The target was the HEPN domain-containing protein from Roseateles.

Target sequence: MAITHRDLLRLAVRQAMTPTEPWRRSAISRAYYAAFHRCLLWEKALPHKSRVKTSGGAHKQLIDRLLAPHPACGPLVAKRSKDLGELLAVQRDRRVDADYRLKKQISATDLARQMAQAAAVLKACER

Starting minibinder: MSELEELEKEALEYVKEMIKAFSDSDSDRILVMIALMLALAIGIRAELEKGDEEYILKKKKKRFKKLKKKFKKLLEEYKKGKGGDFDDDDDDDQ

Structure prediction before any mutation:
């Protein structure tokens, strides 16, 4: 394995320290991928995989699976899975803006929220 | 310098020291604390640009104190169970 979700978060932190919009956009993107890959690891450890039918790319499919956890996982795990899916969805939207919407202005508030929400994902995945 | 600007500076310096000492940590918990403190510092700067200060200062100051306390508690856990090196210390005070 060449890098981990921790490496992605480390990079996001370093980029977020630089006060320009290109670095802000990069940090938003790296923070999302840190959260995304941590959620993949969390989901892999579940006793029952979501059975929701999904379409689209890997990002949408993961979010859809997290939002619709298998009932046999129990209510505590199901709530955590839905919370993770909601956090990822919001962060993914910011990443799409940062990566593709070059004319949209990306604020320091957006970055602060992204960093906090990526941290919230990692924290929630700890159990 | 306003009190909010002082708080921003203090939070940012704290983040710099956290990164210097712990950025290579294999601990998600440490990286979470760094990300949260950084988010606070960035958020304070964003609020400074808006100019609505007094209520925000109280709220951000409380958050800063809380994050420092949580990080210090985490480091104490390292000393007791994970940070062994300080206690075992290849203290070579020969």

All structures and binding effects described here were computed, and none were measured in a laboratory.

The first mutant made the edits D28A and R29H in the starting binder, the current lead at the outset. In the binder's second helix, Asp28 had hydrogen-bonded to target His5 and formed salt bridges with target Arg6 and Arg38, while Arg29 had no stable contact. Status of the pair: predicted affinity diminished versus the current lead, and both edits were dropped. Ala28 rested against target Glu126, which His29 only grazed. Removing a carboxylate from a positively charged patch was the likely cost.

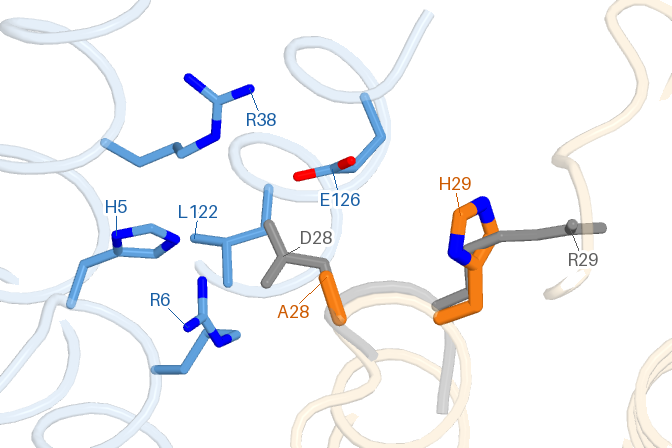
D28A and R29H near target His5, Arg6, Arg38 and Glu126, with old side chains in gray, new ones in orange and target residues in blue. Dashes in these pictures mark polar contacts in a single prediction; the text counts only contacts that most of the models share.

The next mutant combined D26Q and D28Y. Binder Asp26, in the loop before the second helix, had a backbone hydrogen bond with target Arg6, and Asp28 held the salt bridges. These edits were predicted to hurt binding and were not kept. Gln26 merely brushed Arg6, and Tyr28 lay against target His5, Arg6, Leu122 and Glu126. Aromatic bulk apparently could not replace the charge pairing, and the binder's first helix also lost contacts with target Val13 and Met17.

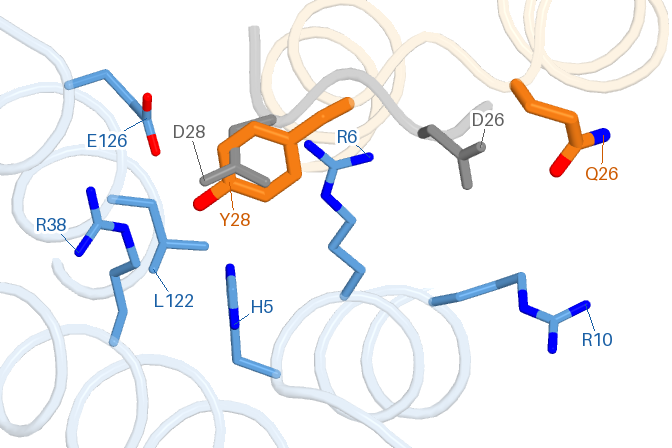
D28Y and D26Q with target His5, Arg6, Arg10, Arg38, Leu122 and Glu126.

V15F was paired with R29K. Val15, in the binder's first helix, had packed against target Met17, and Arg29 had no regular partner. Relative to the current lead, the pair made the predicted interaction much weaker. Lys29 stayed off the target. Phe15 reached both Val13 and Met17, but binder Lys16 lost Met17 and binder Ile19 lost Val13, suggesting that the ring crowded out its neighbors.

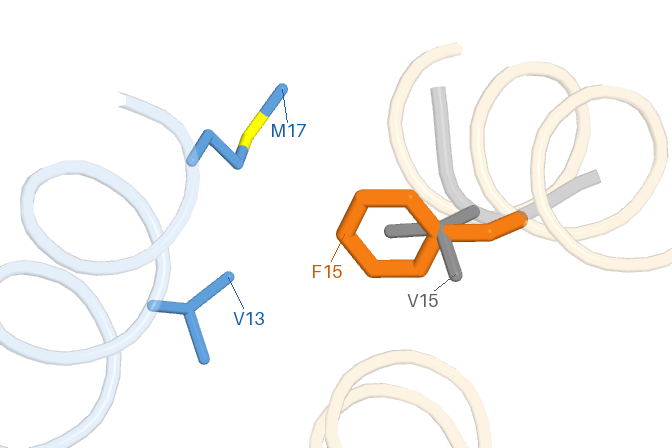
V15F beside target Val13 and Met17.

A35G and G43V both fell in the binder's second helix. Ala35 had lightly touched target Leu9, Val13, Met115 and Ala119, and Gly43 had skimmed target Ala112. The binder bearing them was predicted to stick worse than the current lead. Gly35 kept only a faint contact with Met115, and Val43 added no real packing. Glycine may have left a gap and loosened the helix, though valine is also a mediocre helix former.

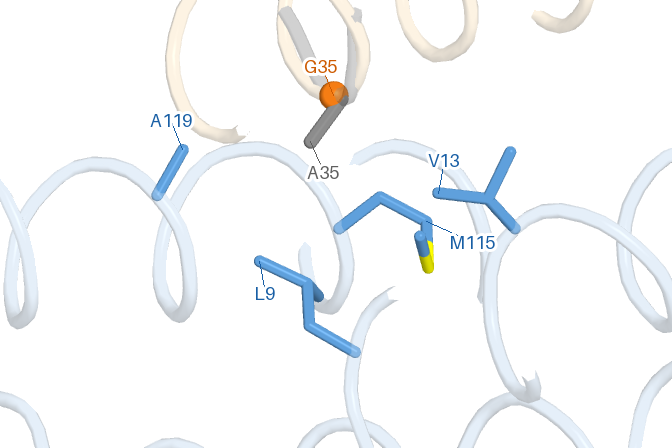
A35G among target Leu9, Val13, Met115 and Ala119.

Another mutant carried D24Q and A46S. Asp24, in the binder's loop, had formed a salt bridge with target Arg14, and Ala46, in the second helix, had grazed target Ala108 and Thr109. Status of this mutant: predicted affinity was roughly retained, and the current lead stayed in place. Gln24 gave up the salt bridge, while Ser46 gained a hydrogen bond to Thr109. Either the changes offset each other or neither mattered much.

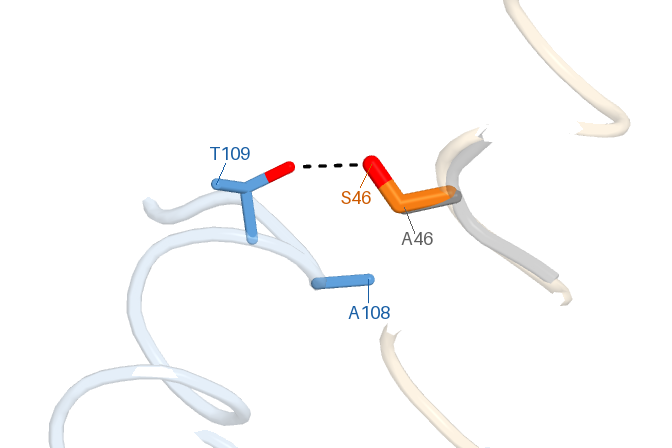
A46S next to target Ala108 and Thr109.

L12Y was tested with L75V. Leu12, in the binder's first helix, had packed on target Met17, whereas Leu75, in the third, had no lasting target contact. The pair was predicted to help binding, and this mutant became the current lead. Tyr12 still lay on Met17, Val75 remained off the interface, and Asp88 in the binder's tail gained a salt bridge with target Arg127. Aromatic rings pair well with methionine's polarizable sulfur, a plausible source of the gain, although neither edit was tested alone.

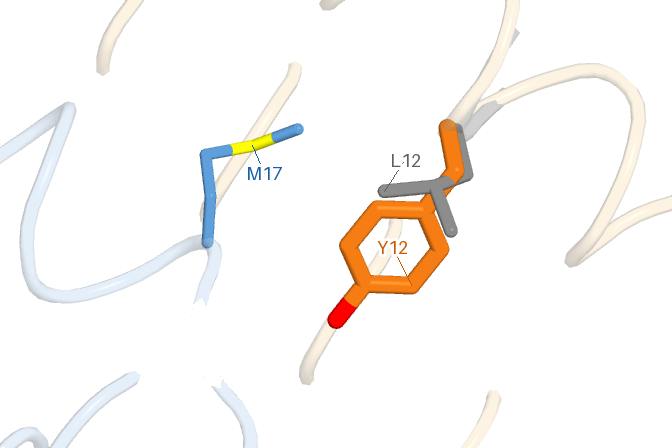
L12Y against target Met17.

L36P and I42V altered the binder's second helix, where Leu36 had covered target Ala116 and Ala119, and Ile42 had covered target Ala108, Leu111 and Ala112. Relative to the current lead, they made the predicted interaction far weaker. No reliable bound arrangement emerged, so new contacts could not be assigned. Proline lacks the backbone NH that a helix needs and probably disrupted this one, while the shorter valine may have thinned the packing.

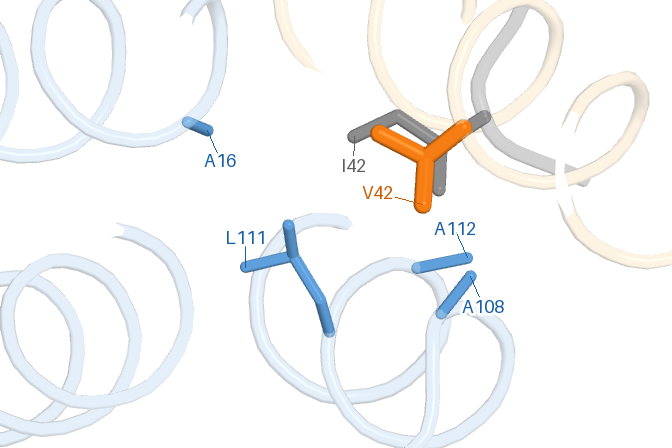
I42V with target Ala16, Ala108, Leu111 and Ala112.

I19M came with D26W. Binder Ile19, in the first helix, had sat against target Val13 and Met17, and Asp26 had its backbone hydrogen bond with target Arg6. The binder bearing these edits was expected to stick less well than the current lead. Met19 shifted to target Arg14, and Trp26 lay on target Arg10. Binder Ser23 and Ser25 lost their backbone hydrogen bonds with Arg10, and Ser23 lost one with Arg14. The new packing seemed a poor trade for the hydrophobic patch and the loop's polar contacts.

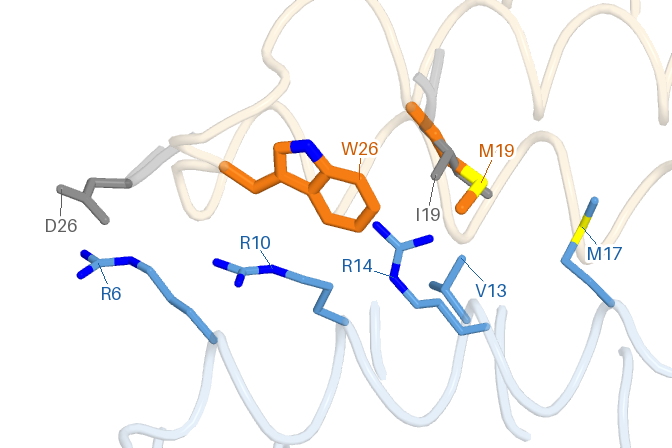
I19M and D26W with target Arg6, Arg10, Val13, Arg14 and Met17.

The following mutant contained L31Y and D90E. Leu31, early in the binder's second helix, had packed along target Arg6 and Arg10, and Asp90 in the tail had no settled contact. Status of the two edits: predicted affinity fell sharply versus the current lead. Tyr31 packed and hydrogen-bonded with Arg10 but left Arg6, while Glu90 only brushed target Lys123 and Arg127. Binder Ser23 lost target Arg14, and binder Phe86 came off Lys123. Tyrosine may have fitted poorly where leucine had spanned the nonpolar stems of both arginines.

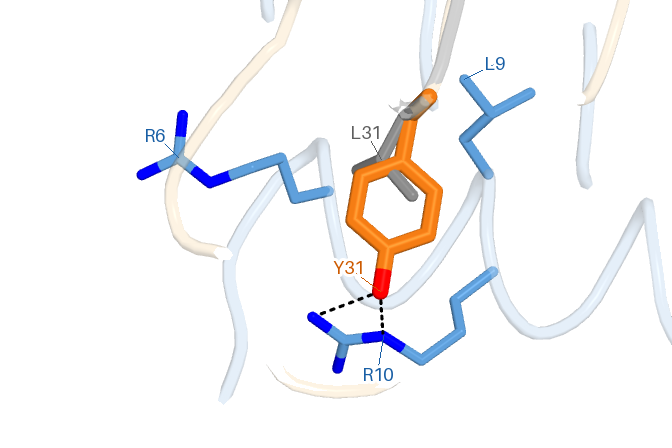
L31Y near target Arg6, Leu9 and Arg10.

A35I and L38K changed the middle of the binder's second helix. Ala35 had just reached target Met115 and Ala119, and Leu38 had packed on target Val13 and Met17. Together they were predicted to hurt binding badly. The complex could not be modelled with confidence. Lysine would have put a charge against a hydrophobic patch, and isoleucine may have overfilled a tight space, so either could have been responsible.

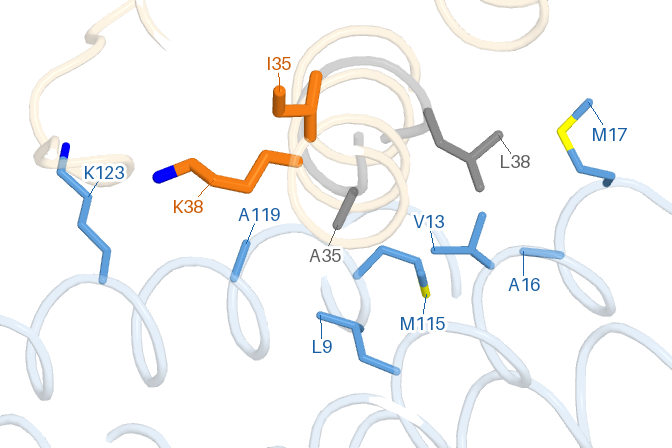
L38K and A35I, laid onto the earlier design's pose, near target Leu9, Val13, Met17, Met115 and Ala119.

L31S was combined with D88H. Binder Leu31 had spanned target Arg6 and Arg10, and binder Asp88 had paired with target Arg127. Relative to the current lead, the edits made the predicted interaction weaker. Ser31 made only glancing contacts with target Arg6, Leu9 and Arg10. His88 packed and hydrogen-bonded with Arg127, but the salt bridge was gone. Serine was probably too small and polar, and like tyrosine it failed to reproduce leucine's fit.

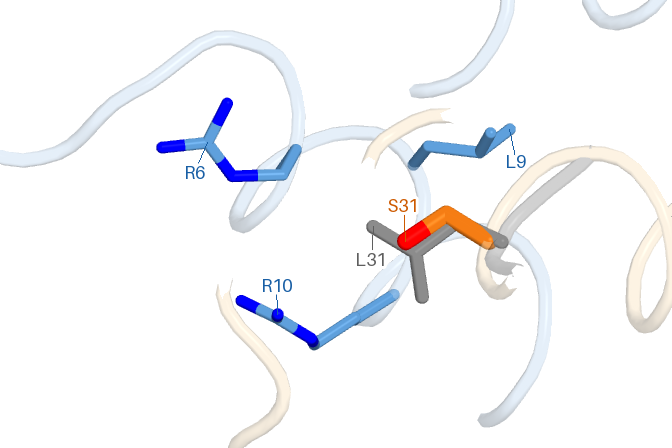
L31S near target Arg6, Leu9 and Arg10.

Y12N and A39V came next. Binder Tyr12 had rested on target Met17, and Ala39, in the second helix, on target Ala112 and Ala116. The binder bearing both was predicted to hold the target less well than the current lead. Asn12 hardly reached Met17, and Val39 packed on target Met115 and Ala116 instead. Binder Ile19 lost Met17, and binder Ile34 lost target Val13. Less cover for the methionine and a slight displacement of the helix could both have contributed.

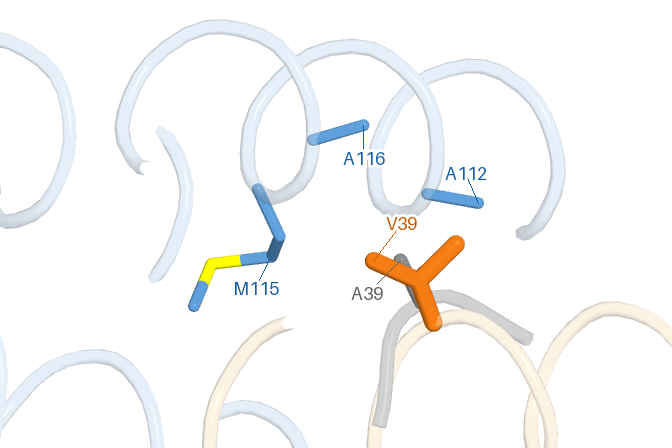
A39V with target Ala112, Met115 and Ala116.

Y12L, which restored the binder's original leucine, was joined by D26S. Tyr12 had packed on target Met17, and Asp26 had the backbone hydrogen bond with target Arg6. Status of this combination: computed affinity diminished versus the current lead. Leu12 made no consistent contact this time, and Ser26 only skimmed target Arg6 and Arg10. The result was compatible with tyrosine being the better partner for Met17, but the loop had also lost a negative charge near two arginines.

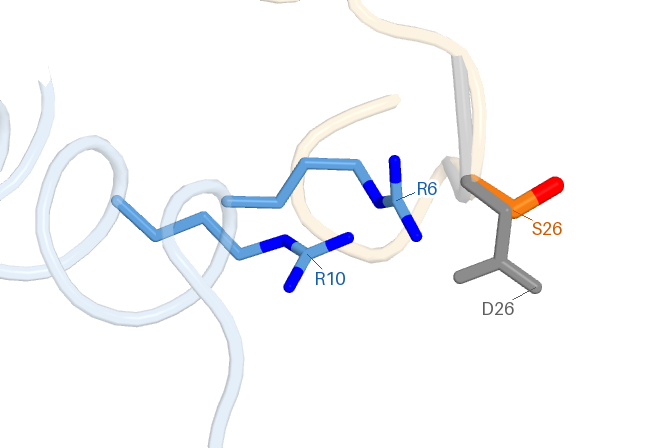
D26S beside target Arg6 and Arg10.

A39V was tried again, now with I42Y. Binder Ala39 had faced target Ala112 and Ala116, and binder Ile42 had packed on target Ala108, Leu111 and Ala112. This pair was predicted to hurt binding severely. Tyr42 kept those partners and added a hydrogen bond to the backbone of target Ala16, while Val39 again moved to Met115 and Ala116. Binder Ile19 and Ile34 lost the same contacts as in the earlier A39V mutant. That repetition suggested valine was wedging the surfaces apart, with the bulky tyrosine perhaps adding strain.

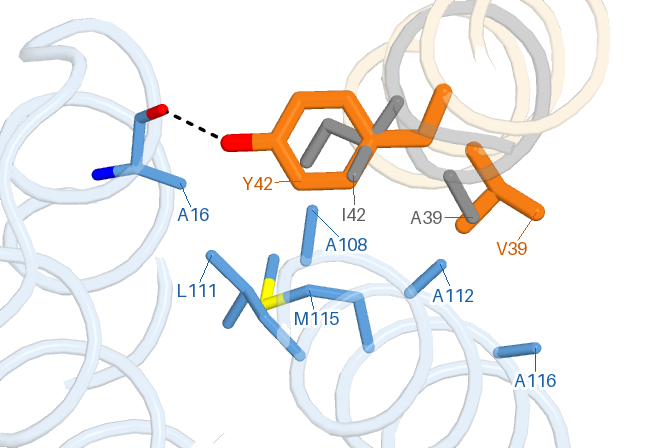
I42Y and A39V with target Ala16, Ala108, Leu111, Ala112, Met115 and Ala116.

D28T was paired with G43F. Binder Asp28 had engaged target His5, Arg6 and Arg38, despite sitting close to the like-charged target Glu126, and Gly43 had grazed target Ala112. Relative to the current lead, the modelled interaction was weaker. Thr28 packed on target Leu122 and Glu126, and Phe43 made only slight contact with target Thr109 and Ala112. As with alanine and tyrosine at position 28, the salt bridges vanished, a loss that apparently outweighed any relief of repulsion.

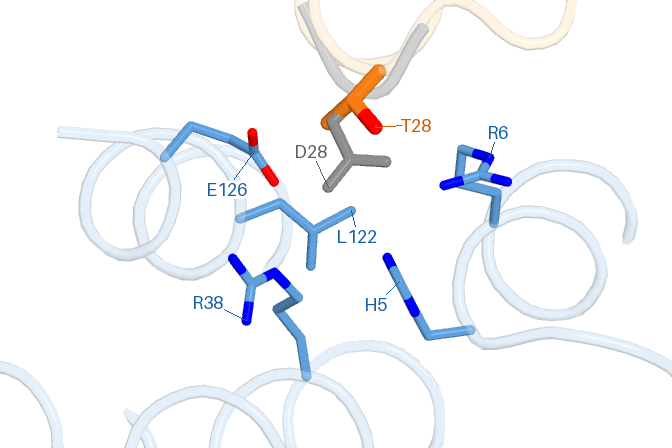
D28T among target His5, Arg6, Arg38, Leu122 and Glu126.

K16R was made alongside R45F. Lys16, in the binder's first helix, had lain against target Met17, and Arg45, in the second, had brushed target Pro19. The binder bearing them was predicted to stick better than the current lead and took its place, retaining L12Y and L75V. Arg16 still packed on Met17, and Phe45 had no persistent target contact. Arginine's flat guanidinium group may have covered the methionine better, but the contacts did not explain the gain or show which edit supplied it.

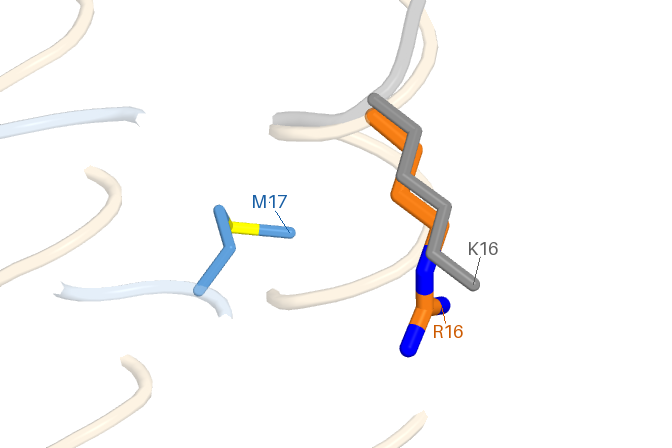
K16R against target Met17.

V15I and I19A both lay in the binder's first helix. Val15 had packed on target Met17, and Ile19 on target Val13 and Met17. Status of the pair: predicted affinity dropped far below that of the current lead. Ile15 kept Met17, but Ala19 scarcely reached Val13, and binder Ile34 lost that residue too. Shortening position 19 probably hollowed out the hydrophobic cluster, and the larger Ile15 did not compensate.

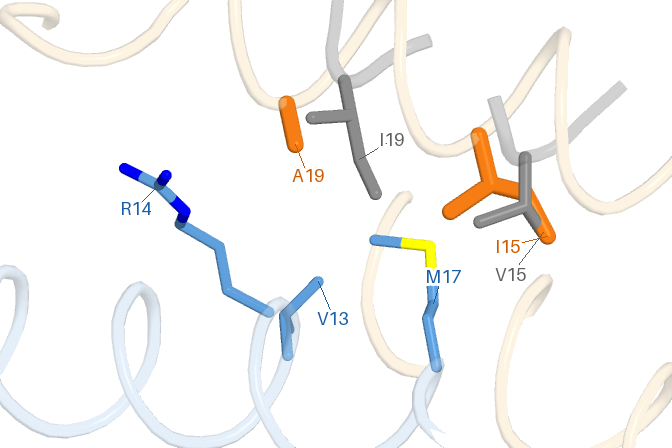
I19A and V15I with target Val13, Arg14 and Met17.

V15I was also combined with V32T. Binder Val15 had touched target Met17, and Val32, in the second helix, had packed on target Ala119 and Leu122. These edits were expected to hurt binding greatly. Ile15 stayed on Met17, while Thr32 kept Ala119 but lost Leu122, plausibly because a hydroxyl suited that nonpolar spot poorly. Both V15I mutants also lost the contacts of binder Ser23 with target Arg14 and binder Ile34 with target Val13. Taken with V15F, this hinted that position 15 had little room to spare.

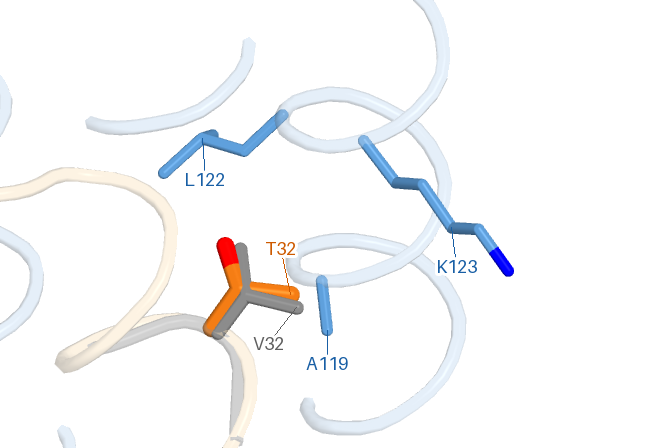
V32T near target Ala119, Leu122 and Lys123.

K20E was tested with D26G. Lys20, in the binder's first helix, had no steady partner, and Asp26 in the current lead only grazed target Arg6 and Arg10. Relative to that lead, the edits made the predicted interaction weaker, and they were discarded. Glu20 stayed clear of the target, and Gly26 made a backbone hydrogen bond with Arg6. However, binder Ser23 lost target Arg14, and binder Leu38 lost target Met17. A floppier, less acidic loop may have been responsible.

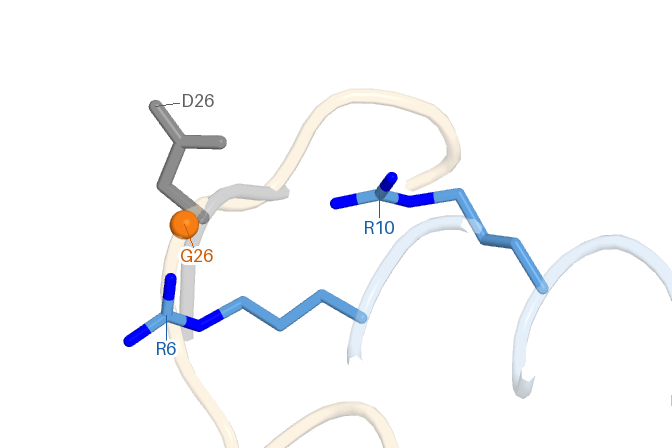
D26G beside target Arg6 and Arg10.

The best design overall carried L12Y, K16R, R45F and L75V. It was predicted to bind far better than the starting binder, with a confidently modelled interface.

Final sequence: MSELEELEKEAYEYVREMIKAFSDSDSDRILVMIALMLALAIGIFAELEKGDEEYILKKKKKRFKKLKKKFKKLVEEYKKGKGGDFDDDDDDDQ

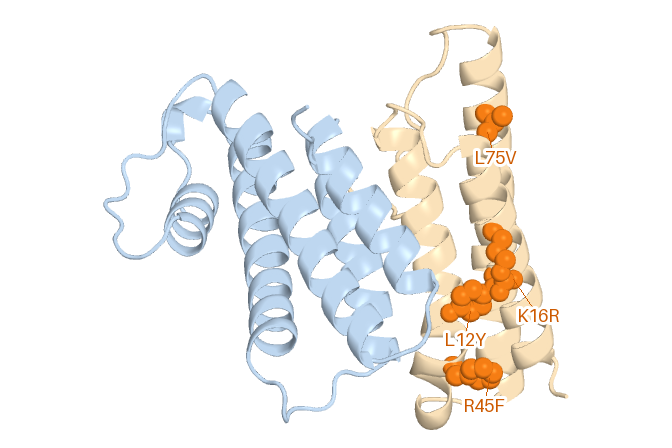
The whole final complex, with the target in pale blue, the binder in pale orange and the side chains that differ from the start as orange spheres.

The predictions favored a closely fitted hydrophobic face with polar contacts along its edge. Target Val13 and Met17 were covered by binder Tyr12, Val15, Arg16, Ile19, Ile34 and Leu38, with a preference for an aromatic ring at 12, a compact valine at 15 and full-sized aliphatic side chains at 19 and 38. The target's alanine-rich stretch from Ala108 to Leu122 suited binder Val32, Leu36 and Ile42, with small alanines at 35 and 39.

At the target's basic patch, the predictions favored binder Asp28 for His5, Arg6 and Arg38, and Leu31 across Arg6 and Arg10. They also favored a loop that kept Asp26 and let Ser23 and Ser25 hydrogen-bond with Arg10, while Asp88 in the tail paired with target Arg127. Since every edit was tested in a pair, these preferences remained inferences. The changes to avoid appeared to be neutralizing position 28, enlarging 15, 35, 39 or 42, shrinking or adding polarity to the hydrophobic contacts, and placing proline or glycine in the middle of the binder's second helix.